Mutating a nanobody against a DNA-binding response regulator

The target is a DNA-binding response regulator, or possibly one domain of it: MALRILAVDDEADVLHLLETKLGKAGYEVSTARNGEEGVEKALAERPDIMVVDVMMPKKDGYEVVAEVKGMLGDDAPVIILLTAKGQEQDVIRGLSGGADDYIVKPFSPRELLERIRVALIRRGRISLPRDNAEACGGPDGE

The starting nanobody is: QVQLVESGGGLVQAEGSLRLSCLVSGDISRNYLLGWYRQAPGKQREFVARITSKDLTNYADSVRGRFTISKDNSKKTLYLQMGSLQPEDTAVYYCRLTQRDPYWGQGTQVTVSS

This is the structural model for those sequences.
């Protein structure tokens, strides 16, 4: 079964891009357009990975991480936060809330895929891969 | 198709108890989230309690310790046991199912008199 990613971002164009790039890498991708939808889908669908934008209206990415980890504990998905340049000082808040890693925008799909893979290995969710190294090493940005 | 039908609401004296039920019919995924929300007059709908398909629960701070969410899979029924009710608990209570798409019930009125 393909690993499942839930992408949470209030920008539809970003979700479409993530859906395309992560889908091409072999993940099943679902999306959420805001933090409240993100929490509900994480709890309902139980994805393997979440990629969560920090800057969202009403419920931000830090609140999403805290709620999902608070509910699911060690069974929570791998969570990667997408943070803006200039917001790196808030990374401690995200990691203290239980996020597995963060990535600063702008980022390449290759960088995101590698951070997902490393976080999955660290959590014991996959072993070191022998195949798919070419997908992770694909051309950056196009 | 999924349908949600709430029942069990009514008028109750302060400090009293009620149990709400929500009958769930239709195709339900292996993974899902069931919950209760409420809406007092003139206020936005707010979260009350939720339970996952694997019985993990979560409560709003305002009801923690007073309300208990549970479900009976064989009867396809979600419950909300409400204790130590106060006038501020007066609202229409809605059942919600989230799987791929969200579904709402029609609501059941709870009125707590002082």
């Amino acid at each position: 079964m393909a690993l499942r990613i839930l992408a949470v971002d209030d920008e539809a164009d970003v979700l479409h891009l993530l859906e395309t790039k992560l889908g091409k890498a072999g993940y099943e991708v679902s999306t959420a357009r805001n933090g409240e939808e993100g929490v509900e889908k994480a709890l309902a669908e139980r994805p393997d990975i979440m990629v969560v934008d920090v800057m969202m209206p009403k419920k931000d990415g830090y609140e999403v991480v805290a709620e999902v980890k608070g509910m699911l504990g060690d069974d929570a998905p791998v969570i990667i936060l997408l943070t803006a340049k200039g917001q790196e000082q808030d990374v401690i808040r995200g990691l203290s809330g239980g996020a597995d890693d963060y990535i600063v925008k702008p980022f390449s799909p290759r960088e995101l895929l590698e951070r997902i893979r490393v976080a999955l290995i660290r959590r014991g969710r996959i072993s070191l891969p022998r195949d798919n190294a070419e997908a992770c090493g694909g051309p950056d940005g196009e | 198709q999924v349908q949600l039908v709430e029942s069990g609401g009514g008028l109750v004296q302060a400090e009293g108890s009620l149990r709400l039920s929500c009958l769930v019919s239709g195709d339900i995924s292996r993974n899902y989230l069931l919950g209760w929300y409420r809406q007092a007059p003139g206020k936005q709908r707010e979260f009350v309690a939720r339970i996952t398909s694997k019985d993990l629960t979560n409560y709003a701070d305002s009801v923690r310790g007073r309300f208990t969410i549970s479900k009976d899979n064989s009867k396809k029924t979600l419950y909300l046991q409400m204790g130590s009710l106060q006038p501020e608990d007066t609202a229409v209570y809605y059942c919600r199912l989230t799987q791929r798409d969200p579904y709402w019930g029609q609501g059941t009125q709870v009125t707590v008199s002082s």

All structures and effects on binding here come from computational prediction, and none has been measured.

Round 1 tries Leu33Gln in CDR1, where the leucine rests against the target's helical residues Glu40, Leu43 and Ala44. Note that predicted affinity weakens, so the starting design remains the parent, the best design so far, on which the next mutation is made. The variant cannot be placed reliably on the target. Probably a polar amide is a poor partner for the nonpolar part of this patch.

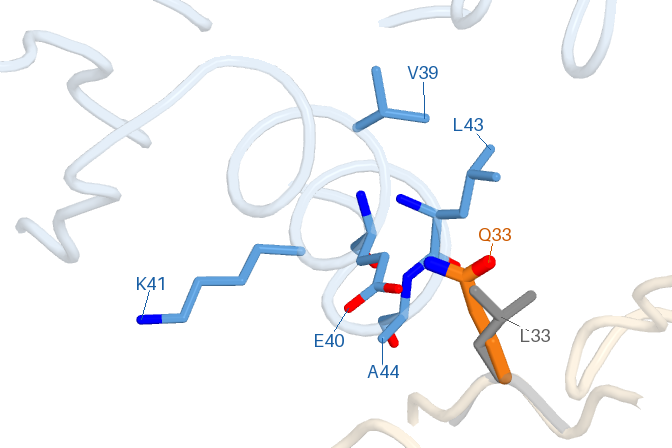
Leu33Gln laid onto the parent's pose near target Glu40, Leu43 and Ala44, with the old side chain gray, the new one orange and target residues blue. Here and below, any dashes link polar atoms that lie close in one sampled model; the text goes by what most predictions agree on, which may be fewer bonds.

Round 2 tries Thr57Ser in CDR2, at a residue that only grazes target Met71. The predicted effect is stronger binding, and the mutation is kept. Serine is just as marginal a contact, while binder Thr98 gains packing against target Glu40. The benefit may be indirect, with the loss of threonine's branched side chain letting the loop settle differently.

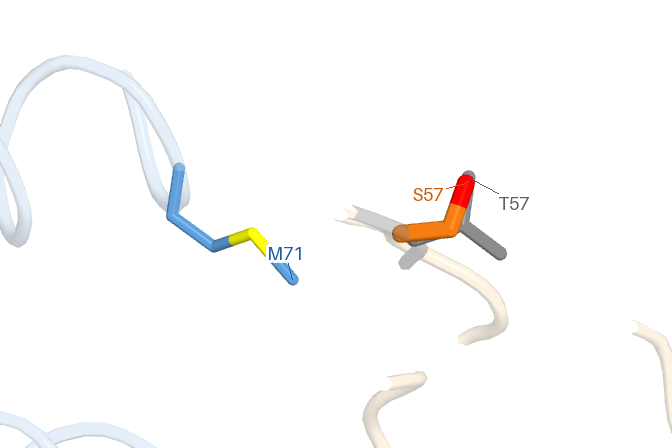
Thr57Ser beside target Met71.

Round 3 is Leu56Asn, replacing a CDR2 leucine that lies against target Met71 and Leu72. The prediction: a better binder, which becomes the parent. Asparagine keeps the Met71 contact and gives up Leu72. A smaller, polar side chain may suit the end of this target helix, where backbone groups can offer hydrogen bonds.

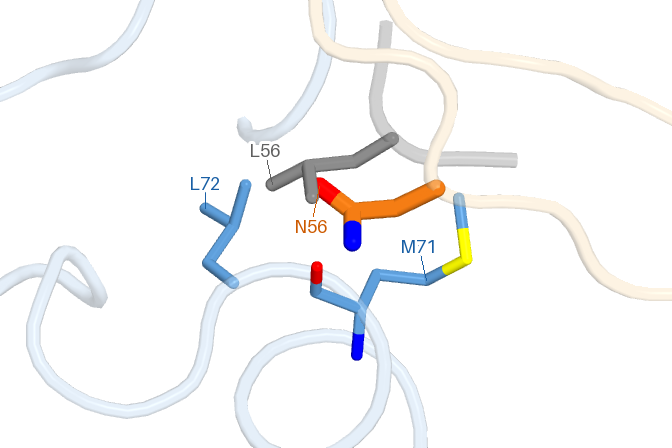
Leu56Asn with target Met71 and Leu72.

Round 4 tests Asn58Ser. This CDR2 asparagine hydrogen-bonds to target Glu67 and leans on Met71. The variant looks like neither a better nor a worse binder in the model, and the parent stays. Serine loses that hydrogen bond and hardly reaches Met71, and binder Tyr37 loses its hydrogen bond to target Glu40. The contacts do not explain why these losses cost so little.

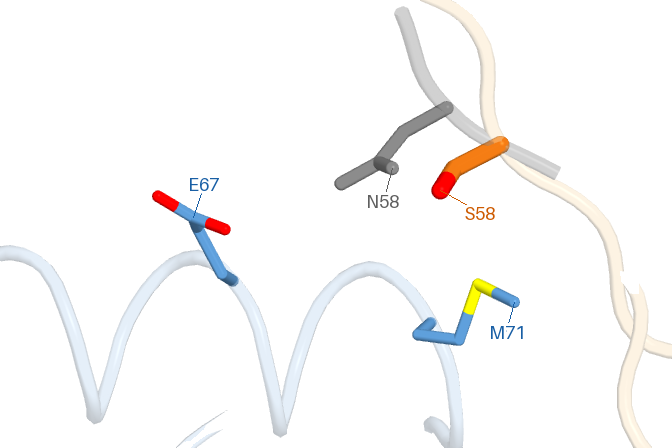
Asn58Ser with target Glu67 and Met71.

Round 5 makes Arg50Met in CDR2, where the arginine forms salt bridges with target Glu36 and Glu67. Note a large fall in predicted affinity; Arg50 stays. No dependable binding pose emerges. Methionine is long but uncharged, so it presumably leaves the glutamates without a partner.

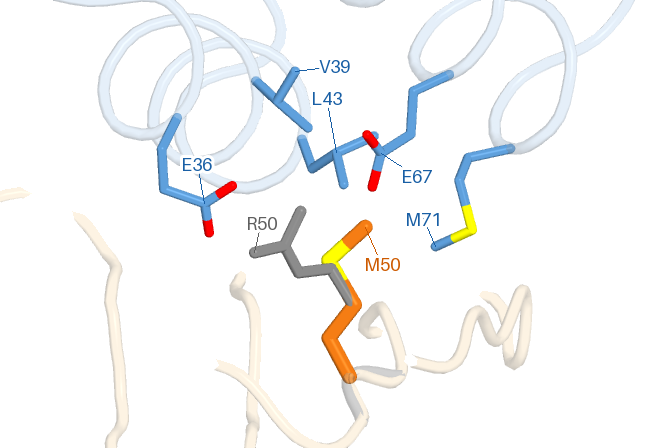
Arg50Met laid onto the parent's pose among target Glu36, Val39, Leu43, Glu67 and Met71.

Round 6 turns to CDR3 with Arg96Asn. The arginine lies against target Glu40 and forms a salt bridge with it. The expected effect is much weaker binding, and the mutation is dropped. The model finds no convincing complex, plausibly because asparagine has neither the charge nor the reach for this glutamate.

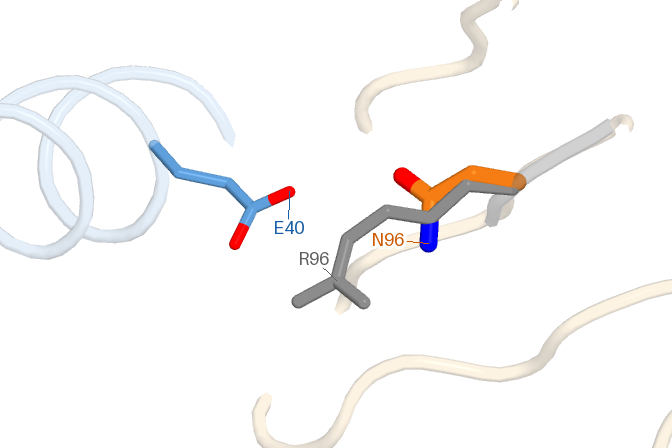
Arg96Asn laid onto the parent's pose beside target Glu40.

Round 7 tries Thr98Tyr, also in CDR3. The threonine hydrogen-bonds to target Glu40 and touches both it and Ala44. The computed result: a better binder, and the new parent. The nanobody shifts, with tyrosine lying over target Leu43 and Ala44. Binder Arg50 gains a salt bridge to target Glu40, and binder Tyr37 now packs against that glutamate. Binder Asn31 trades packing against target Arg46 for a backbone hydrogen bond, while binder Leu33 leaves target Glu40 and Ala44. The ring probably covers the nonpolar patch better, though the new polar contacts may also contribute.

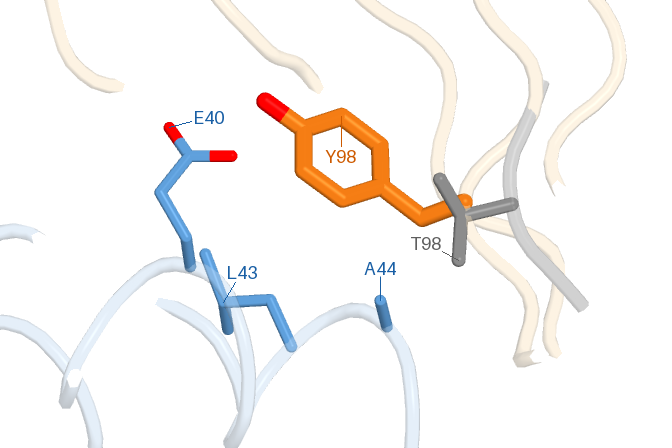
Thr98Tyr with target Glu40, Leu43 and Ala44, the old binder laid onto the new pose.

Round 8 tests Arg96His, again replacing the arginine paired with target Glu40. The modelled variant looks like a far worse binder than the parent and is set aside. Histidine makes a hydrogen bond in place of the salt bridge, and the nanobody moves. Binder Leu33 and Tyr98 pick up target Glu40 and Lys41, respectively, but the contacts just gained by binder Asn31, Tyr37 and Arg50 disappear. Histidine is short and mostly neutral, so both substitutions at position 96 suggest a need for a long, positive side chain.

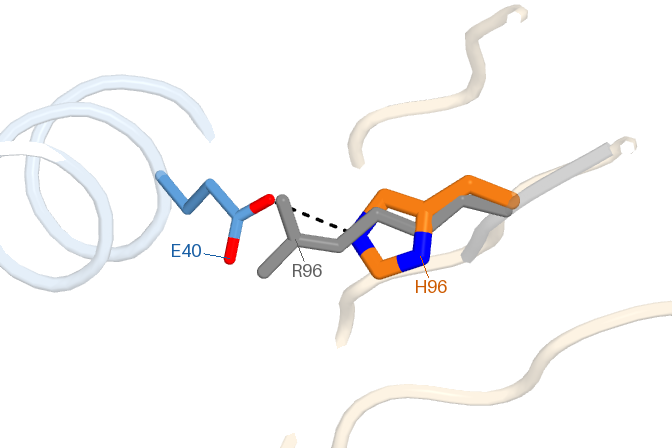
Arg96His with target Glu40, the old binder laid onto the new pose.

Round 9 makes Arg50Tyr. The arginine now forms salt bridges with target Glu36, Glu40 and Glu67 and lies along Leu43 and Met71. Note that computed affinity drops sharply, leaving the parent unchanged. There is no trustworthy pose. As with methionine, bulk apparently cannot replace positive charge in this acidic cluster.

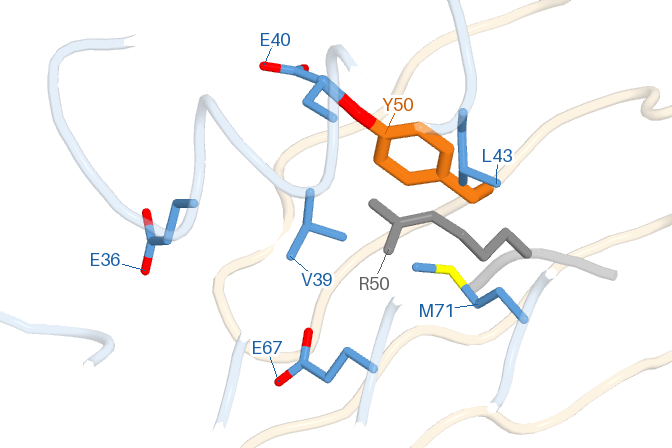
Arg50Tyr among target Glu36, Glu40, Leu43, Glu67 and Met71.

Round 10 combines Asn31Lys/Asn58Ser. Asn31 in CDR1 has a backbone hydrogen bond to target Arg46, while Asn58 in CDR2 bonds to target Glu67 and touches Met71. The predicted effect is weaker binding, so neither mutation is carried forward. Lysine finds no steady partner, and serine keeps only the Glu67 bond. Salt bridges from binder Arg50 to target Glu40 and from binder Lys54 to target Asp75 are lost too. These losses may explain the result, but it cannot be assigned to either mutation alone.

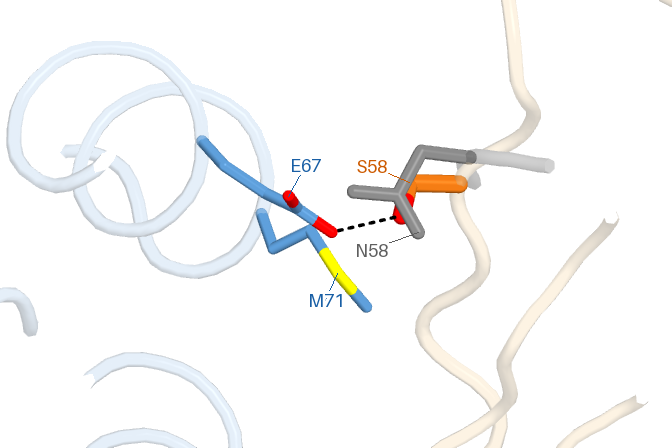
Asn58Ser with target Glu67 and Met71.

Round 11 tries Arg100His in CDR3. The arginine forms a salt bridge with target Glu28, contacts Glu45 and shares a backbone-to-backbone hydrogen bond with Ala44, although it sits near the target's positive Arg4. The prediction: a much worse binder, so Arg100 stays. Histidine holds no lasting contact, and the pose changes. Binder Asn31, Tyr37 and Arg50 lose their round 7 gains, and binder Lys54 approaches the like charge of target Arg46. New contacts from binder Leu33 to target Glu40 and binder Tyr37 to target Glu36 apparently cannot compensate. Arginine probably anchors this loop.

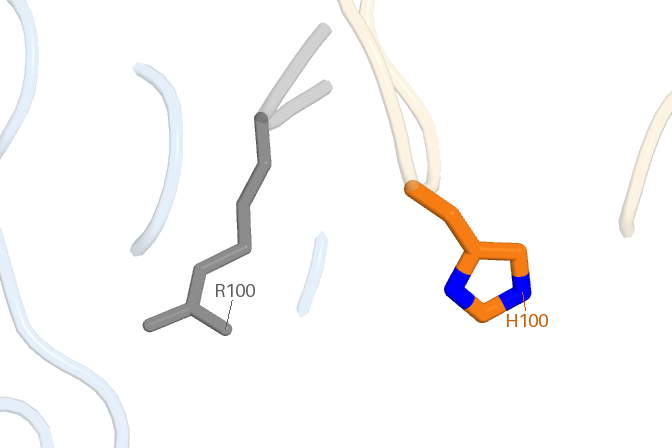
Arg100His, with the old binder laid onto the new pose and no target residue near enough to draw.

Round 12 tests Asn58Ile at the asparagine that meets target Glu67 and Met71. In the model the variant looks far worse than the parent, and it is discarded. It has no reliable placement. Asparagine and serine can both offer a hydrogen bond, whereas branched, nonpolar isoleucine cannot and may fit badly beside the glutamate.

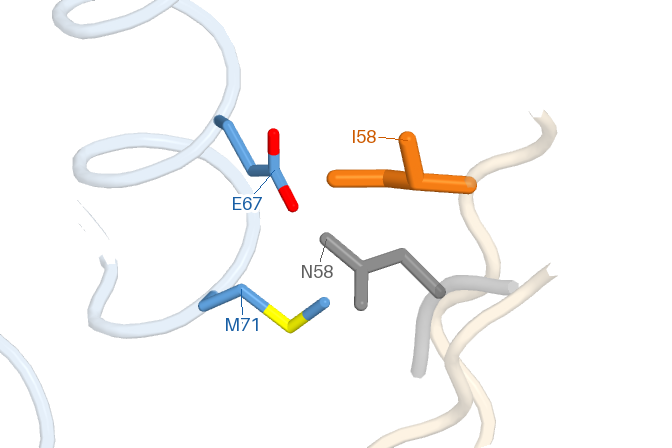
Asn58Ile with target Glu67 and Met71.

Round 13 makes the reversion Ser57Thr, where serine just brushes target Met71. Note that predicted affinity weakens, and serine is retained. Threonine makes the same faint contact, so the result agrees with round 2 without being explained by contacts.

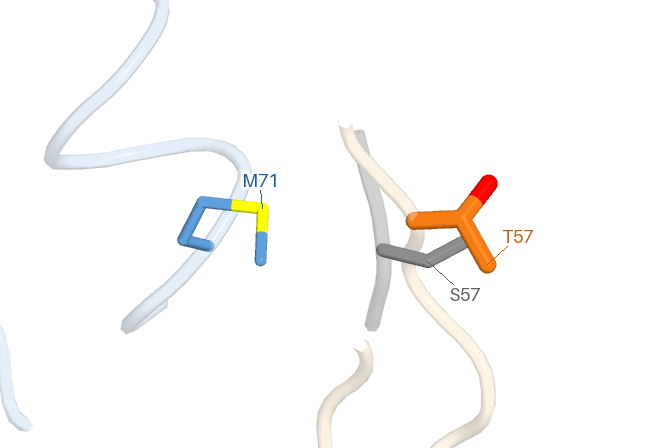
Ser57Thr beside target Met71.

Round 14 pairs Tyr32Ala/Ser57Arg. The CDR1 tyrosine scarcely reaches target Arg46, and the serine skims target Met71. The expected effect is much weaker binding, and the parent stands. The complex cannot be modelled with confidence. The tyrosine may support its loop, or arginine may disturb CDR2, but this round cannot separate the two.

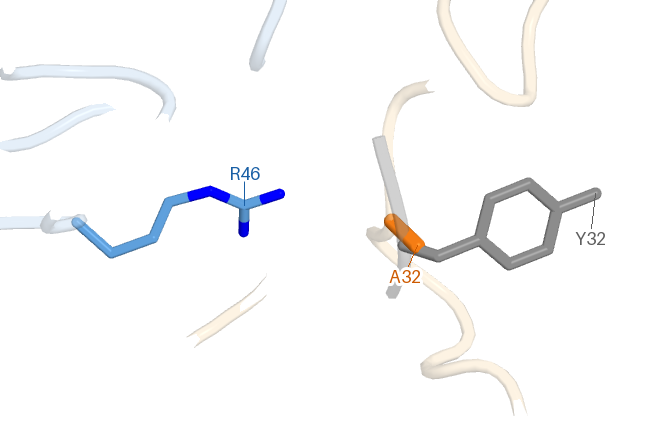
Tyr32Ala beside target Arg46.

Round 15 combines Asn31Lys/Leu33Val in CDR1. The asparagine has its backbone hydrogen bond to target Arg46, and the leucine rests on target Leu43. The computed result: a better binder, with both mutations kept. Lysine preserves the backbone bond and adds packing and a salt bridge with target Asp75. Valine still meets Leu43, though binder Arg50 loses its bridge to target Glu40. The new charge pair is a plausible benefit, but the same lysine did not form it in round 10, and neither mutation is tested alone.

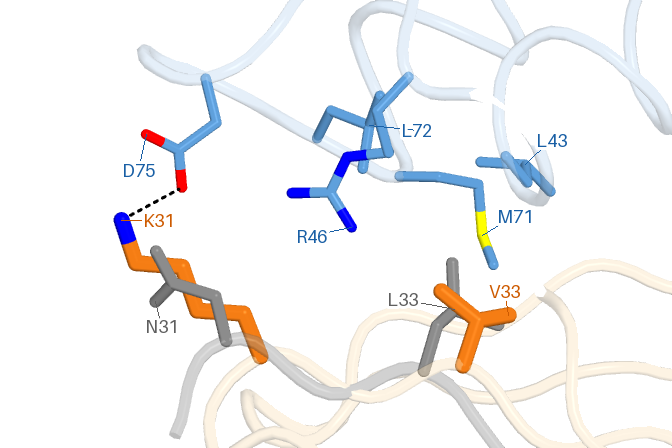
Asn31Lys/Leu33Val with target Leu43, Arg46, Met71, Leu72 and Asp75.

Round 16 tries Ser57Tyr at the fringe of target Met71. The variant looks about equal to the parent in predicted binding, so serine stays. Tyrosine also makes only glancing contact. Since a large ring is tolerated, threonine's disadvantage may lie in its branching next to the backbone rather than its size.

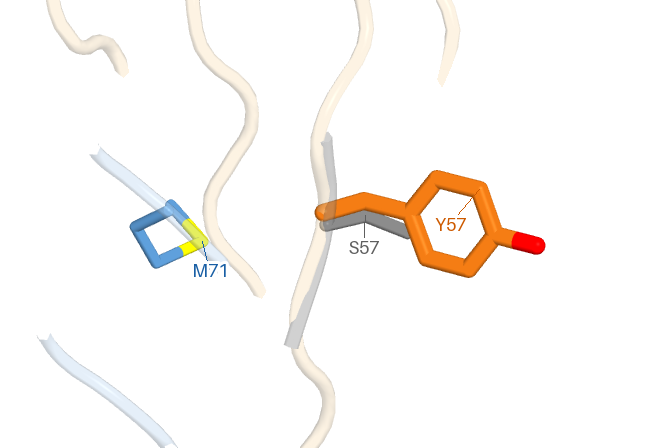
Ser57Tyr beside target Met71.

Round 17 makes Ile51Met in CDR2, at another residue with minimal contact to target Met71. Note that modelled affinity is essentially unchanged, and Ile51 is retained. Methionine engages the target no further, which probably explains why.

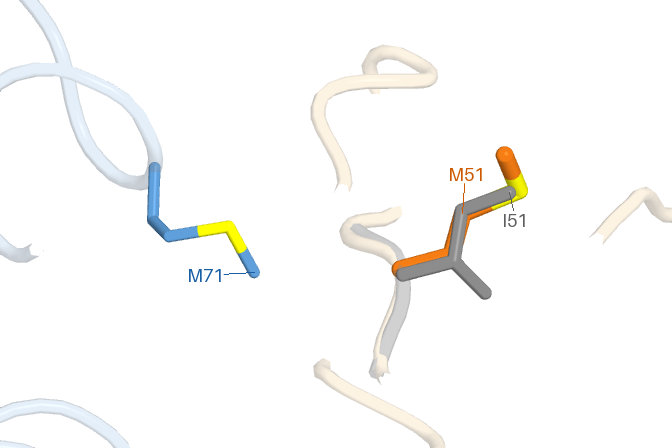
Ile51Met beside target Met71.

Round 18 tests Lys31Arg. The lysine pairs with target Asp75 and has a backbone hydrogen bond to target Arg46. Binding is expected to get neither stronger nor weaker, and lysine stays. Arginine reproduces these contacts, suggesting that either long, positive side chain serves.

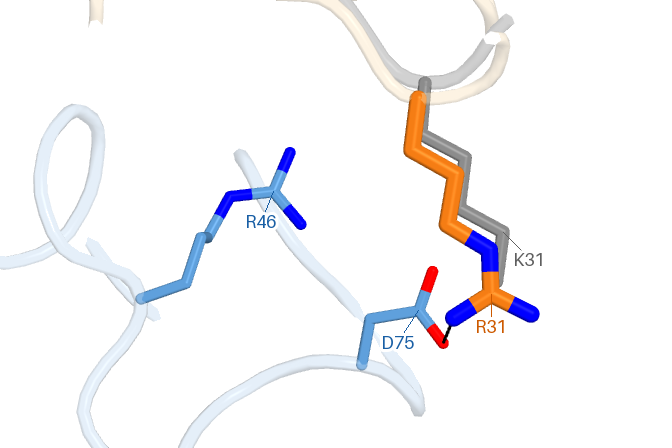
Lys31Arg with target Arg46 and Asp75.

The best design overall carries Asn31Lys/Leu33Val/Leu56Asn/Thr57Ser/Thr98Tyr. Its interface is modelled with confidence, and it is predicted to bind far better than the starting nanobody.

Its sequence is: QVQLVESGGGLVQAEGSLRLSCLVSGDISRKYVLGWYRQAPGKQREFVARITSKDNSNYADSVRGRFTISKDNSKKTLYLQMGSLQPEDTAVYYCRLYQRDPYWGQGTQVTVSS

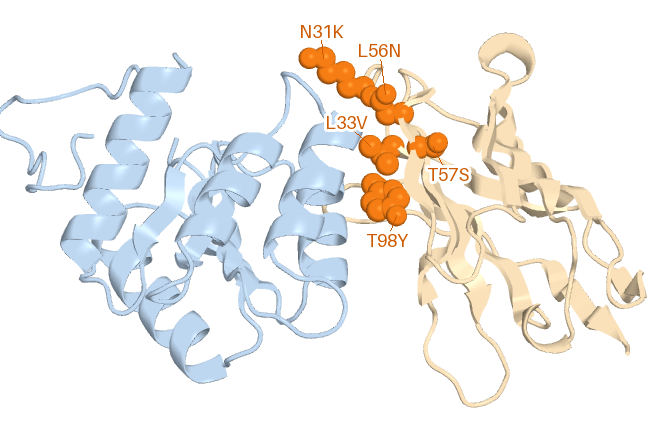
The whole final complex, with the target pale blue, the binder pale orange and the side chains that differ from the start as orange spheres.

Against this target, the predictions chiefly favor long, positive side chains facing acidic ones. Binder Arg50 pairs with target Glu36 and Glu67, binder Arg96 with target Glu40, and binder Arg100 with target Glu28. Alongside Val33, lysine or arginine at binder position 31 adds a bridge to target Asp75.

For the target's nonpolar Leu43 and Ala44, they favor tyrosine at binder position 98, with an aliphatic residue at 33. Around target Met71 they favor small polar residues: in the final model, binder Asn56 hydrogen-bonds to its backbone, and binder Asn58 to nearby target Glu67. The binder's framework residues Tyr37 and Phe47 contact target Glu40 and Glu36, respectively, but are never varied.

The predictions argue against neutral replacements for the arginines at binder positions 50, 96 and 100, and against glutamine at 33, isoleucine at 58, threonine at 57 and the combination Tyr32Ala/Ser57Arg.